Mutating a nanobody against a Streptomyces DUF2867 protein

The target was a DUF2867 domain-containing protein from Streptomyces.

Target sequence: MDATEIPTLPFIDEHTTTVEANAAAVWRELDALMHGARGFRVAVSTPGHELALVGHHPFSTYALIFHLDEATSGHTRLTAQTRARFPGRAGTLYRRLVIGTGGHALVVRHMLRRVRKRAPQGRGELRDQPPPTCRQSTT

Starting nanobody, numbered sequentially along the chain: QVQLVESGGGLVQPGGSLRLSCAASRSISSIIGVGWYRQAPGKERESVASHLVLGVTVYADSVKGRFTISRDNAKNTVYLQMNSLKPEDTAVYYCTTFFMVFDFTSWGQGTQVTVSS

Structure prediction before any mutation:
């Protein structure tokens, strides 16, 4: 499935959170979170703006679309949209069990909460900064 | 999060049978779906058989009528009965669970099945 086919998938839900970090920091944490997700292939990658991932398993063909909007400096609105098709009778049963119980929404909200908490902490300000001992020459 | 350990693979002649087992670290009775994938050398991993609650099953066309997936909730075990094995069934077989829209599968070591004369 390429990016132009994502709109053909039925809309499932959308969740939004505000992160107290700039779009670059949010992007870095989002990319780190999703990089380990084996059931996804990147369909759209626009750093700081949009990450769209697609995948499938026997009961679902899906897209997970993240949008980042830094409306205020240092504050990023992160939106996660799910689109999916559940093929056949088995897919219909599966959808009812996963979506109808609220389980999917909990998982997506958990993912957003992880990004919201981790991005402001600034993991690994890549510190190729010299250690303090390197600065003692200024004395 | 359920840890799964595959076993029961081996070397078998064409036309033979094997039964694979997948032991779960905790109860599988509440897990919506379980399934088997396989990966042959130089190929992508593919779905072979899946079992949902209420006894709903899905099979790849290449294995229909030859393979049967089942689960025993009392033993926390998923089975794959493989009959009429062919050389093209040679692969590492992996079990997994399905409980989300997305596939967040983490793969174990799997169990090797080799079908050769």
């Amino acid at each position: 499935m390429d990016a132009t086919e994502i709109p053909t998938l039925p809309f499932i839900d959308e969740h939004t959170t505000t992160v107290e970090a700039n779009a670059a920091a949010v992007w870095r944490e989002l990319d780190a979170l999703m990089h380990g997700a084996r059931g996804f292939r990147v369909a759209v990658s626009t750093p700081g703006h949009e990450l769209a991932l697609v995948g499938h398993h026997p009961f679902s063909t899906y897209a997970l679309i993240f949008h980042l909007d830094e409306a205020t400096s240092g504050h990023t609105r992160l939106t996660a949209q799910t689109r999916a098709r559940f093929p056949g009778r088995a897919g219909t049963l599966y959808r009812r069990l996963v979506i109808g119980t609220g389980g999917h929404a909990l998982v997506v909200r958990h993912m957003l909460r992880r990004v919201r908490k981790r991005a402001p902490q600034g993991r690994g300000e890549l510190r190729d900064q010299p250690p303090p001992t390197c600065r003692q020459s200024t004395t | 999060q359920v840890q799964l350990v595959e076993s029961g693979g081996g070397l078998v002649q064409p036309g033979g049978s094997l039964r694979l087992s997948c032991a779960a670290s905790r109860s599988i009775s509440s897990i919506i779906g379980v399934g088997w994938y396989r990966q042959a050398p130089g190929k992508e991993r593919e779905s072979v058989a899946s079992h949902l609650v209420l006894g709903v099953t899905v099979y790849a066309d290449s294995v229909k009528g030859r393979f049967t997936i089942s689960r025993d909730n009392a033993k926390n075990t998923v089975y794959l009965q493989m009959n009429s094995l062919k050389p093209e069934d040679t692969a590492v077989y992996y079990c997994t669970t399905f409980f989300m829209v997305f596939d967040f599968t983490s793969w174990g070591q799997g169990t090797q099945v080799t079908v050769s004369s």

All structures and effects described here were computed rather than measured in an experiment.

Step 1. The predicted effect of D to G at binder position 103, in CDR3, was detrimental to binding. The aspartate had rested against target G39 and H57, with backbone hydrogen bonds to target G39 and Y62. Glycine only grazed the histidine, and binder M100 and V101 also lost backbone bonds, perhaps because the loop became more flexible. The starting design stayed.

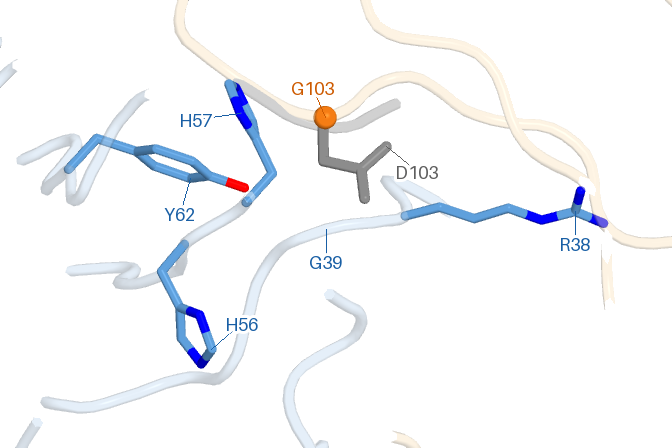
D to G at position 103 near target G39, H57 and Y62, with the old side chain gray, the new one orange and target residues blue. Dashes in these pictures mark polar contacts in a single prediction; the discussion ignores those that don't recur across predictions.

Step 2. With L to M at position 52 in CDR2 and F to Y at position 98 in CDR3, the complex was predicted to form more readily. Methionine kept leucine's contacts with target F59, A90 and Y94 and also reached L93, while tyrosine touched the same residues as phenylalanine. A longer, flexible side chain may suit this hydrophobic patch, though neither mutation was tested alone. Both were carried forward.

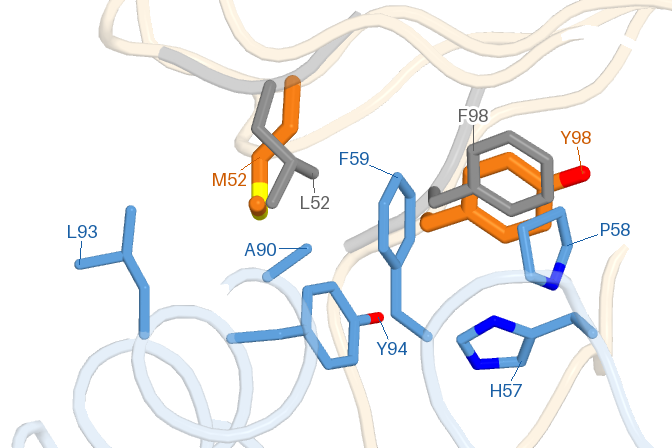
L to M at position 52 and F to Y at position 98, with target H57, P58, F59, A90, L93 and Y94.

Step 3. The variant with F to Y at position 102 and F to S at position 104, both in CDR3, had lower predicted affinity than the best design so far. Tyrosine stayed in the pocket lined by target F40, Y62, L64 and H104 and hydrogen-bonded to target T82. Serine gave up the contacts with target F40 and M111. Lost hydrophobic contact or the cost of burying a hydroxyl could be responsible, and the pair was dropped.

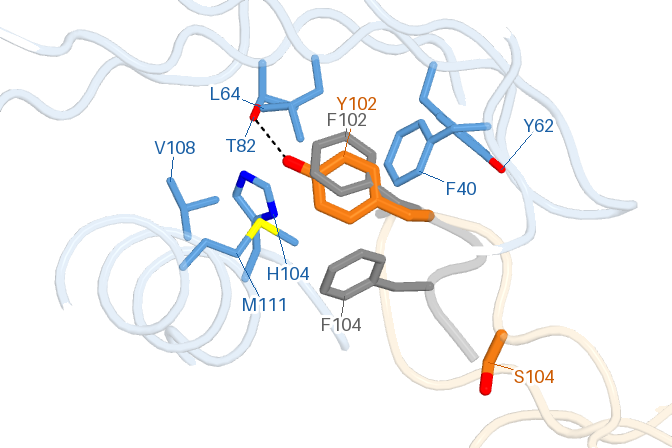
F to Y at position 102 and F to S at position 104, with target F40, Y62, L64, T82, H104 and M111.

Step 4. Here V to Y at position 101 in CDR3 lowered predicted binding sharply and was discarded. Valine had nestled among target Y62, T82, F86 and H104, its backbone bonded to target H57, S60 and H104. Tyrosine lost those backbone bonds and reached target F40 and L64, while binder F102 lost touch with target T82 and H104. Although it made hydrogen bonds of its own, the larger residue seemed to compete for its neighbor's pocket.

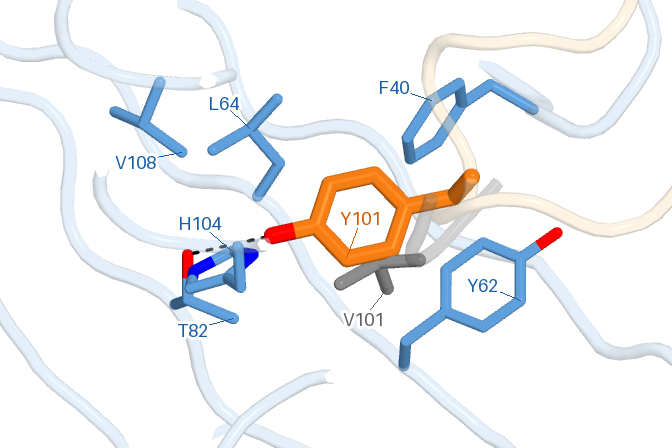
V to Y at position 101, with the old binder laid onto the new pose beside target F40, Y62, L64, T82 and H104.

Step 5. The computed effect of Y to R at position 98 with F to L at position 104 was unfavorable. Arginine still met target H57 and Y94 but let go of P58 and F59, whose rings probably suit an aromatic partner better. Leucine kept the contacts with target F40 and M111, while binder F99 and V101 lost backbone hydrogen bonds. Either mutation could have contributed, and neither was kept.

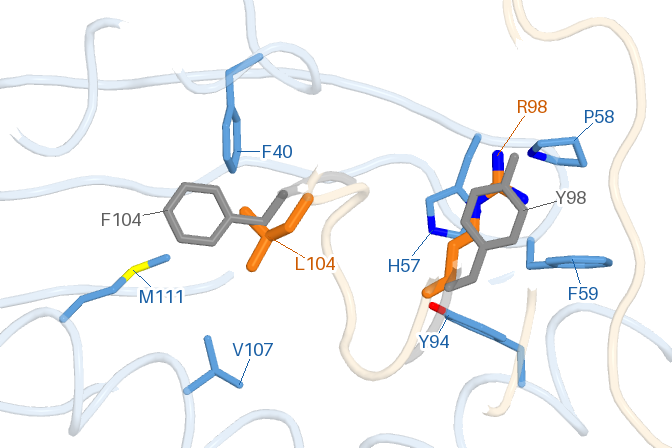
Y to R at position 98 and F to L at position 104, with target F40, H57, P58, F59, Y94 and M111.

Step 6. With Y to T at position 98 and F to L at position 102, the complex was predicted to form far less readily. No reliable placement emerged for this variant, so its contacts are unknown. Removing both the ring against target P58 and F59 and the ring beside target F40 and Y62 may have left CDR3 poorly anchored. Both rings stayed in the design.

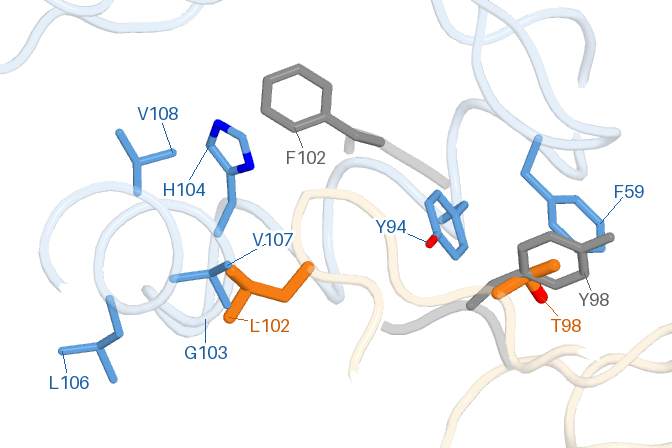
Y to T at position 98 and F to L at position 102, laid onto the earlier design's pose near target F59, Y94, H104 and V107.

Step 7. The pairing of I to V at position 32 in CDR1 with F to N at position 102 was modelled as affinity-lowering and was set aside. Valine preserved isoleucine's contacts with target Y94, L97 and V98. Asparagine, however, left the pocket and only brushed target V107, and the nanobody shifted on the target. A small polar amide was probably a poor match for that largely hydrophobic site.

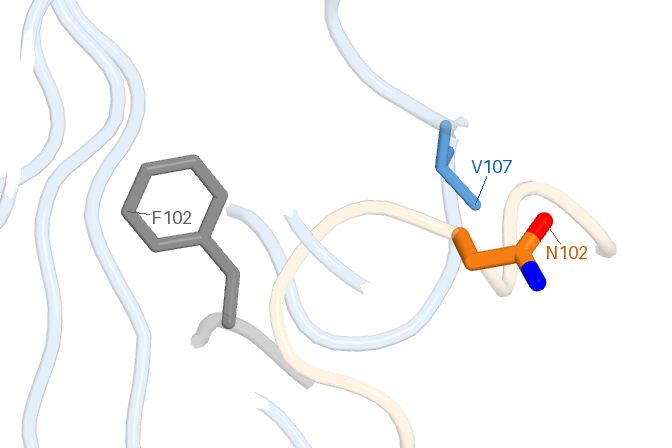
F to N at position 102 near target V107, with the old binder laid onto the new pose.

Step 8. Here S to I at position 50 in CDR2 and F to S at position 102 greatly lowered predicted binding. Binder S50 had sat against target P58 and F59, but the variant's position was too uncertain to read new contacts from. Crowding at 50 and an emptied pocket at 102 are both plausible causes. Neither mutation went forward.

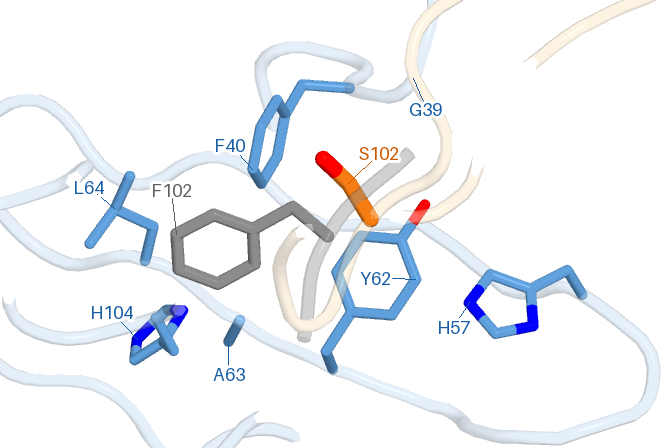
F to S at position 102, with target F40, Y62, L64 and H104.

Step 9. The predicted effect of F to L at position 99 and D to L at position 103, both in CDR3, was favorable. Binder L99 kept the backbone bond to target Y94 but lost contact with target V107. Binder L103 retained the interactions with target H57 and Y62 and regained the packing and backbone bond with target G39 seen in the starting design. An uncharged side chain may settle more easily there, although the credit cannot be divided. This became the best design so far.

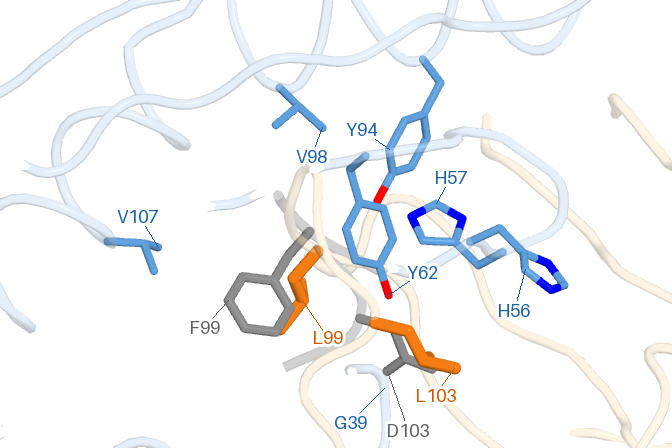
F to L at position 99 and D to L at position 103, with target G39, H57, Y62, Y94 and V107.

Step 10. After M to L at position 52 and F to I at position 102, the complex was expected to form much less readily. Leucine kept methionine's contacts except target A90. Of the pocket residues, isoleucine held only target H104, and nearby backbone bonds to target H57 and S60 disappeared. This suggests that the pocket needs the shape of a ring as well as hydrophobicity. The pair was rejected.

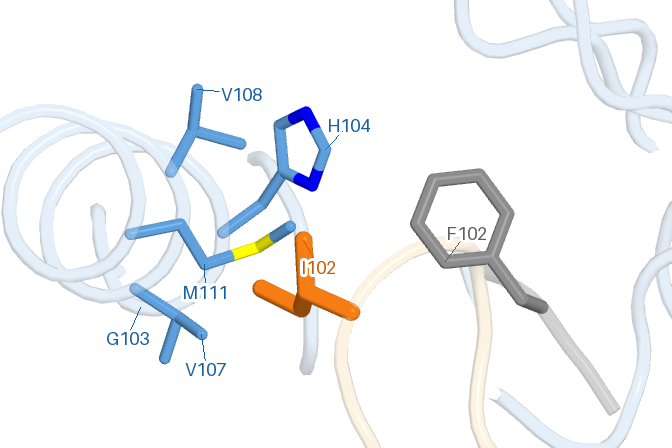
F to I at position 102, with the old binder laid onto the new pose near target H104, V107, V108 and M111.

Step 11. The mutation L to Y at position 99 was predicted to enhance affinity and was carried forward. Tyrosine kept the backbone bond to target Y94 and reached target V107, which leucine had not. Binder M100 and V101 also gained interactions with target H104, though M100 lost its bond to target H57. The larger ring may have helped seat the loop against the target helix bearing H104 and V107.

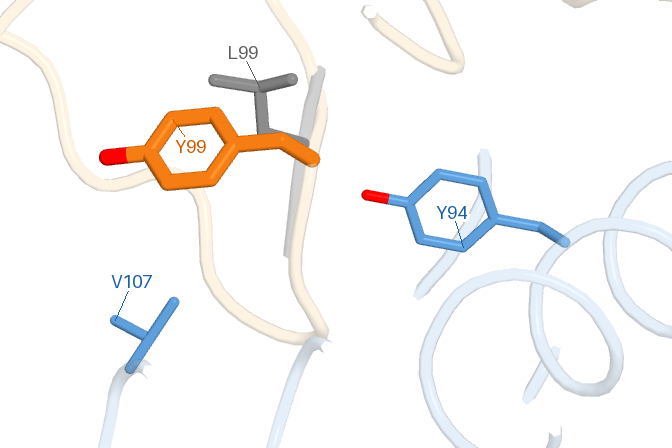
L to Y at position 99, with target Y94 and V107.

Step 12. Here M to Y at position 52 and Y to W at position 98 lowered computed binding steeply, so both were dropped. The old side chains had shared target F59 and Y94, and enlarging both may have overfilled that space. The variant gave no trustworthy arrangement in which to check this.

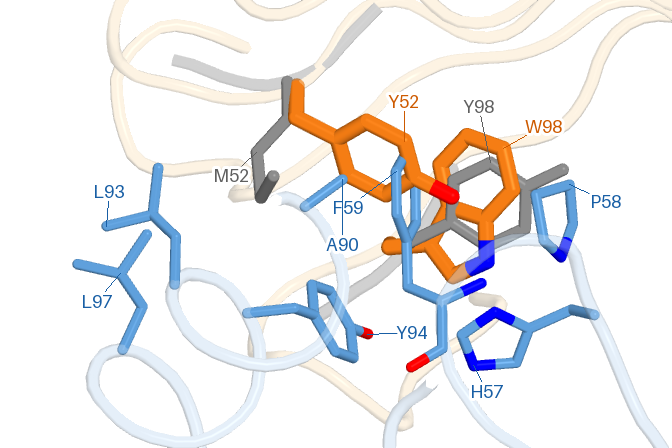
M to Y at position 52 and Y to W at position 98, laid onto the earlier design's pose near target P58, F59, L93 and Y94.

Step 13. The modelled effect of V to I at position 58 in CDR2 and M to W at position 100 in CDR3 was detrimental. Isoleucine turned a glancing contact with target F59 into a firmer one. Tryptophan kept target V107 and gained a backbone bond to target H57, but lost target H104, while binder Y99 and V101 shed contacts too. Its bulk may have disturbed the loop. Neither mutation was retained.

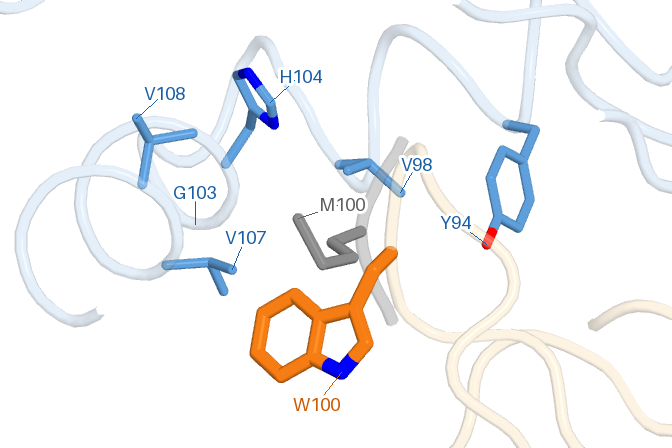
M to W at position 100, with target Y94, V98, H104 and V107.

Step 14. With V to T at position 56 in CDR2 and L to V at position 103, the complex was predicted to form far less readily. Yet threonine still touched target A90, and valine kept leucine's interactions with target G39, H57 and Y62. The contacts do not explain this result. The best design so far was unchanged.

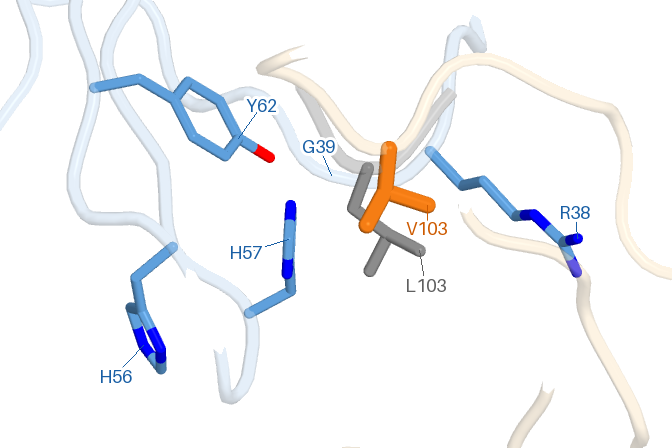
L to V at position 103, with target G39, H57 and Y62.

Step 15. The variant with F to D at position 104 had lower predicted affinity and was not kept. Phenylalanine had by now come to lie against target A37 and F40, whereas aspartate found no lasting partner. A short, charged side chain probably could not cover this nonpolar surface.

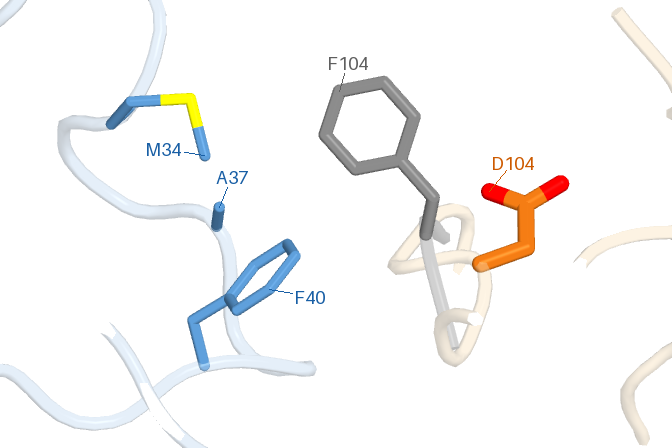
F to D at position 104, with target M34, A37 and F40.

The best design overall came from step 11 and was predicted to bind far better than the starting nanobody. Its net mutations were L to M at position 52, F to Y at positions 98 and 99, and D to L at position 103.

Final sequence: QVQLVESGGGLVQPGGSLRLSCAASRSISSIIGVGWYRQAPGKERESVASHMVLGVTVYADSVKGRFTISRDNAKNTVYLQMNSLKPEDTAVYYCTTYYMVFLFTSWGQGTQVTVSS

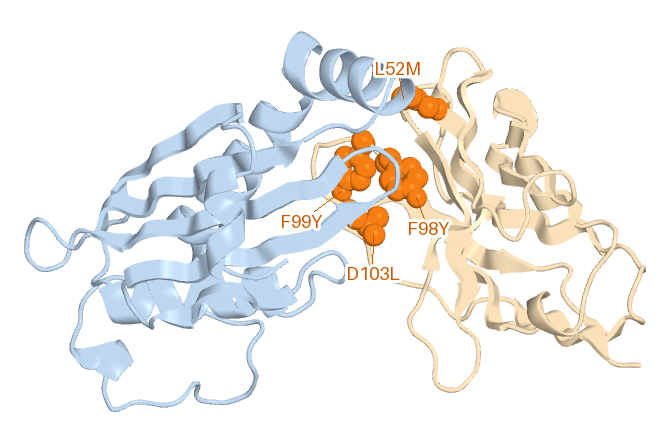
The final complex, with the target pale blue, the binder pale orange and side chains that differ from the start as orange spheres.

Against this target, the predictions favor a largely hydrophobic CDR3 across binder positions 98 to 104, with its backbone hydrogen-bonded to target H57, S60, Y62, Y94 and H104. At its center they favor a compact valine at 101 and a phenylalanine at 102, filling the pocket of target F40, Y62, L64, T82 and H104. Every replacement of binder F102 fared worse, though each came with a second mutation.

Around that core, the preferred binder has tyrosine at 98 against target P58 and F59, tyrosine at 99 reaching target V107, and phenylalanine at 104 against target F40. It also has flexible methionines at 52 and 100 and leucine at 103, although the evidence at these positions, as at 98, rests mostly on paired mutations. Binder I32, M52, L54 and V56 add nonpolar cover along the target helix from A90 to V98. The predictions argue against a large ring at 101, glycine at 103 and aspartate at 104. Less directly, they discourage extra bulk at 52, 98 or 100, loss of the ring at 98 or 102, and threonine at 56 combined with valine at 103.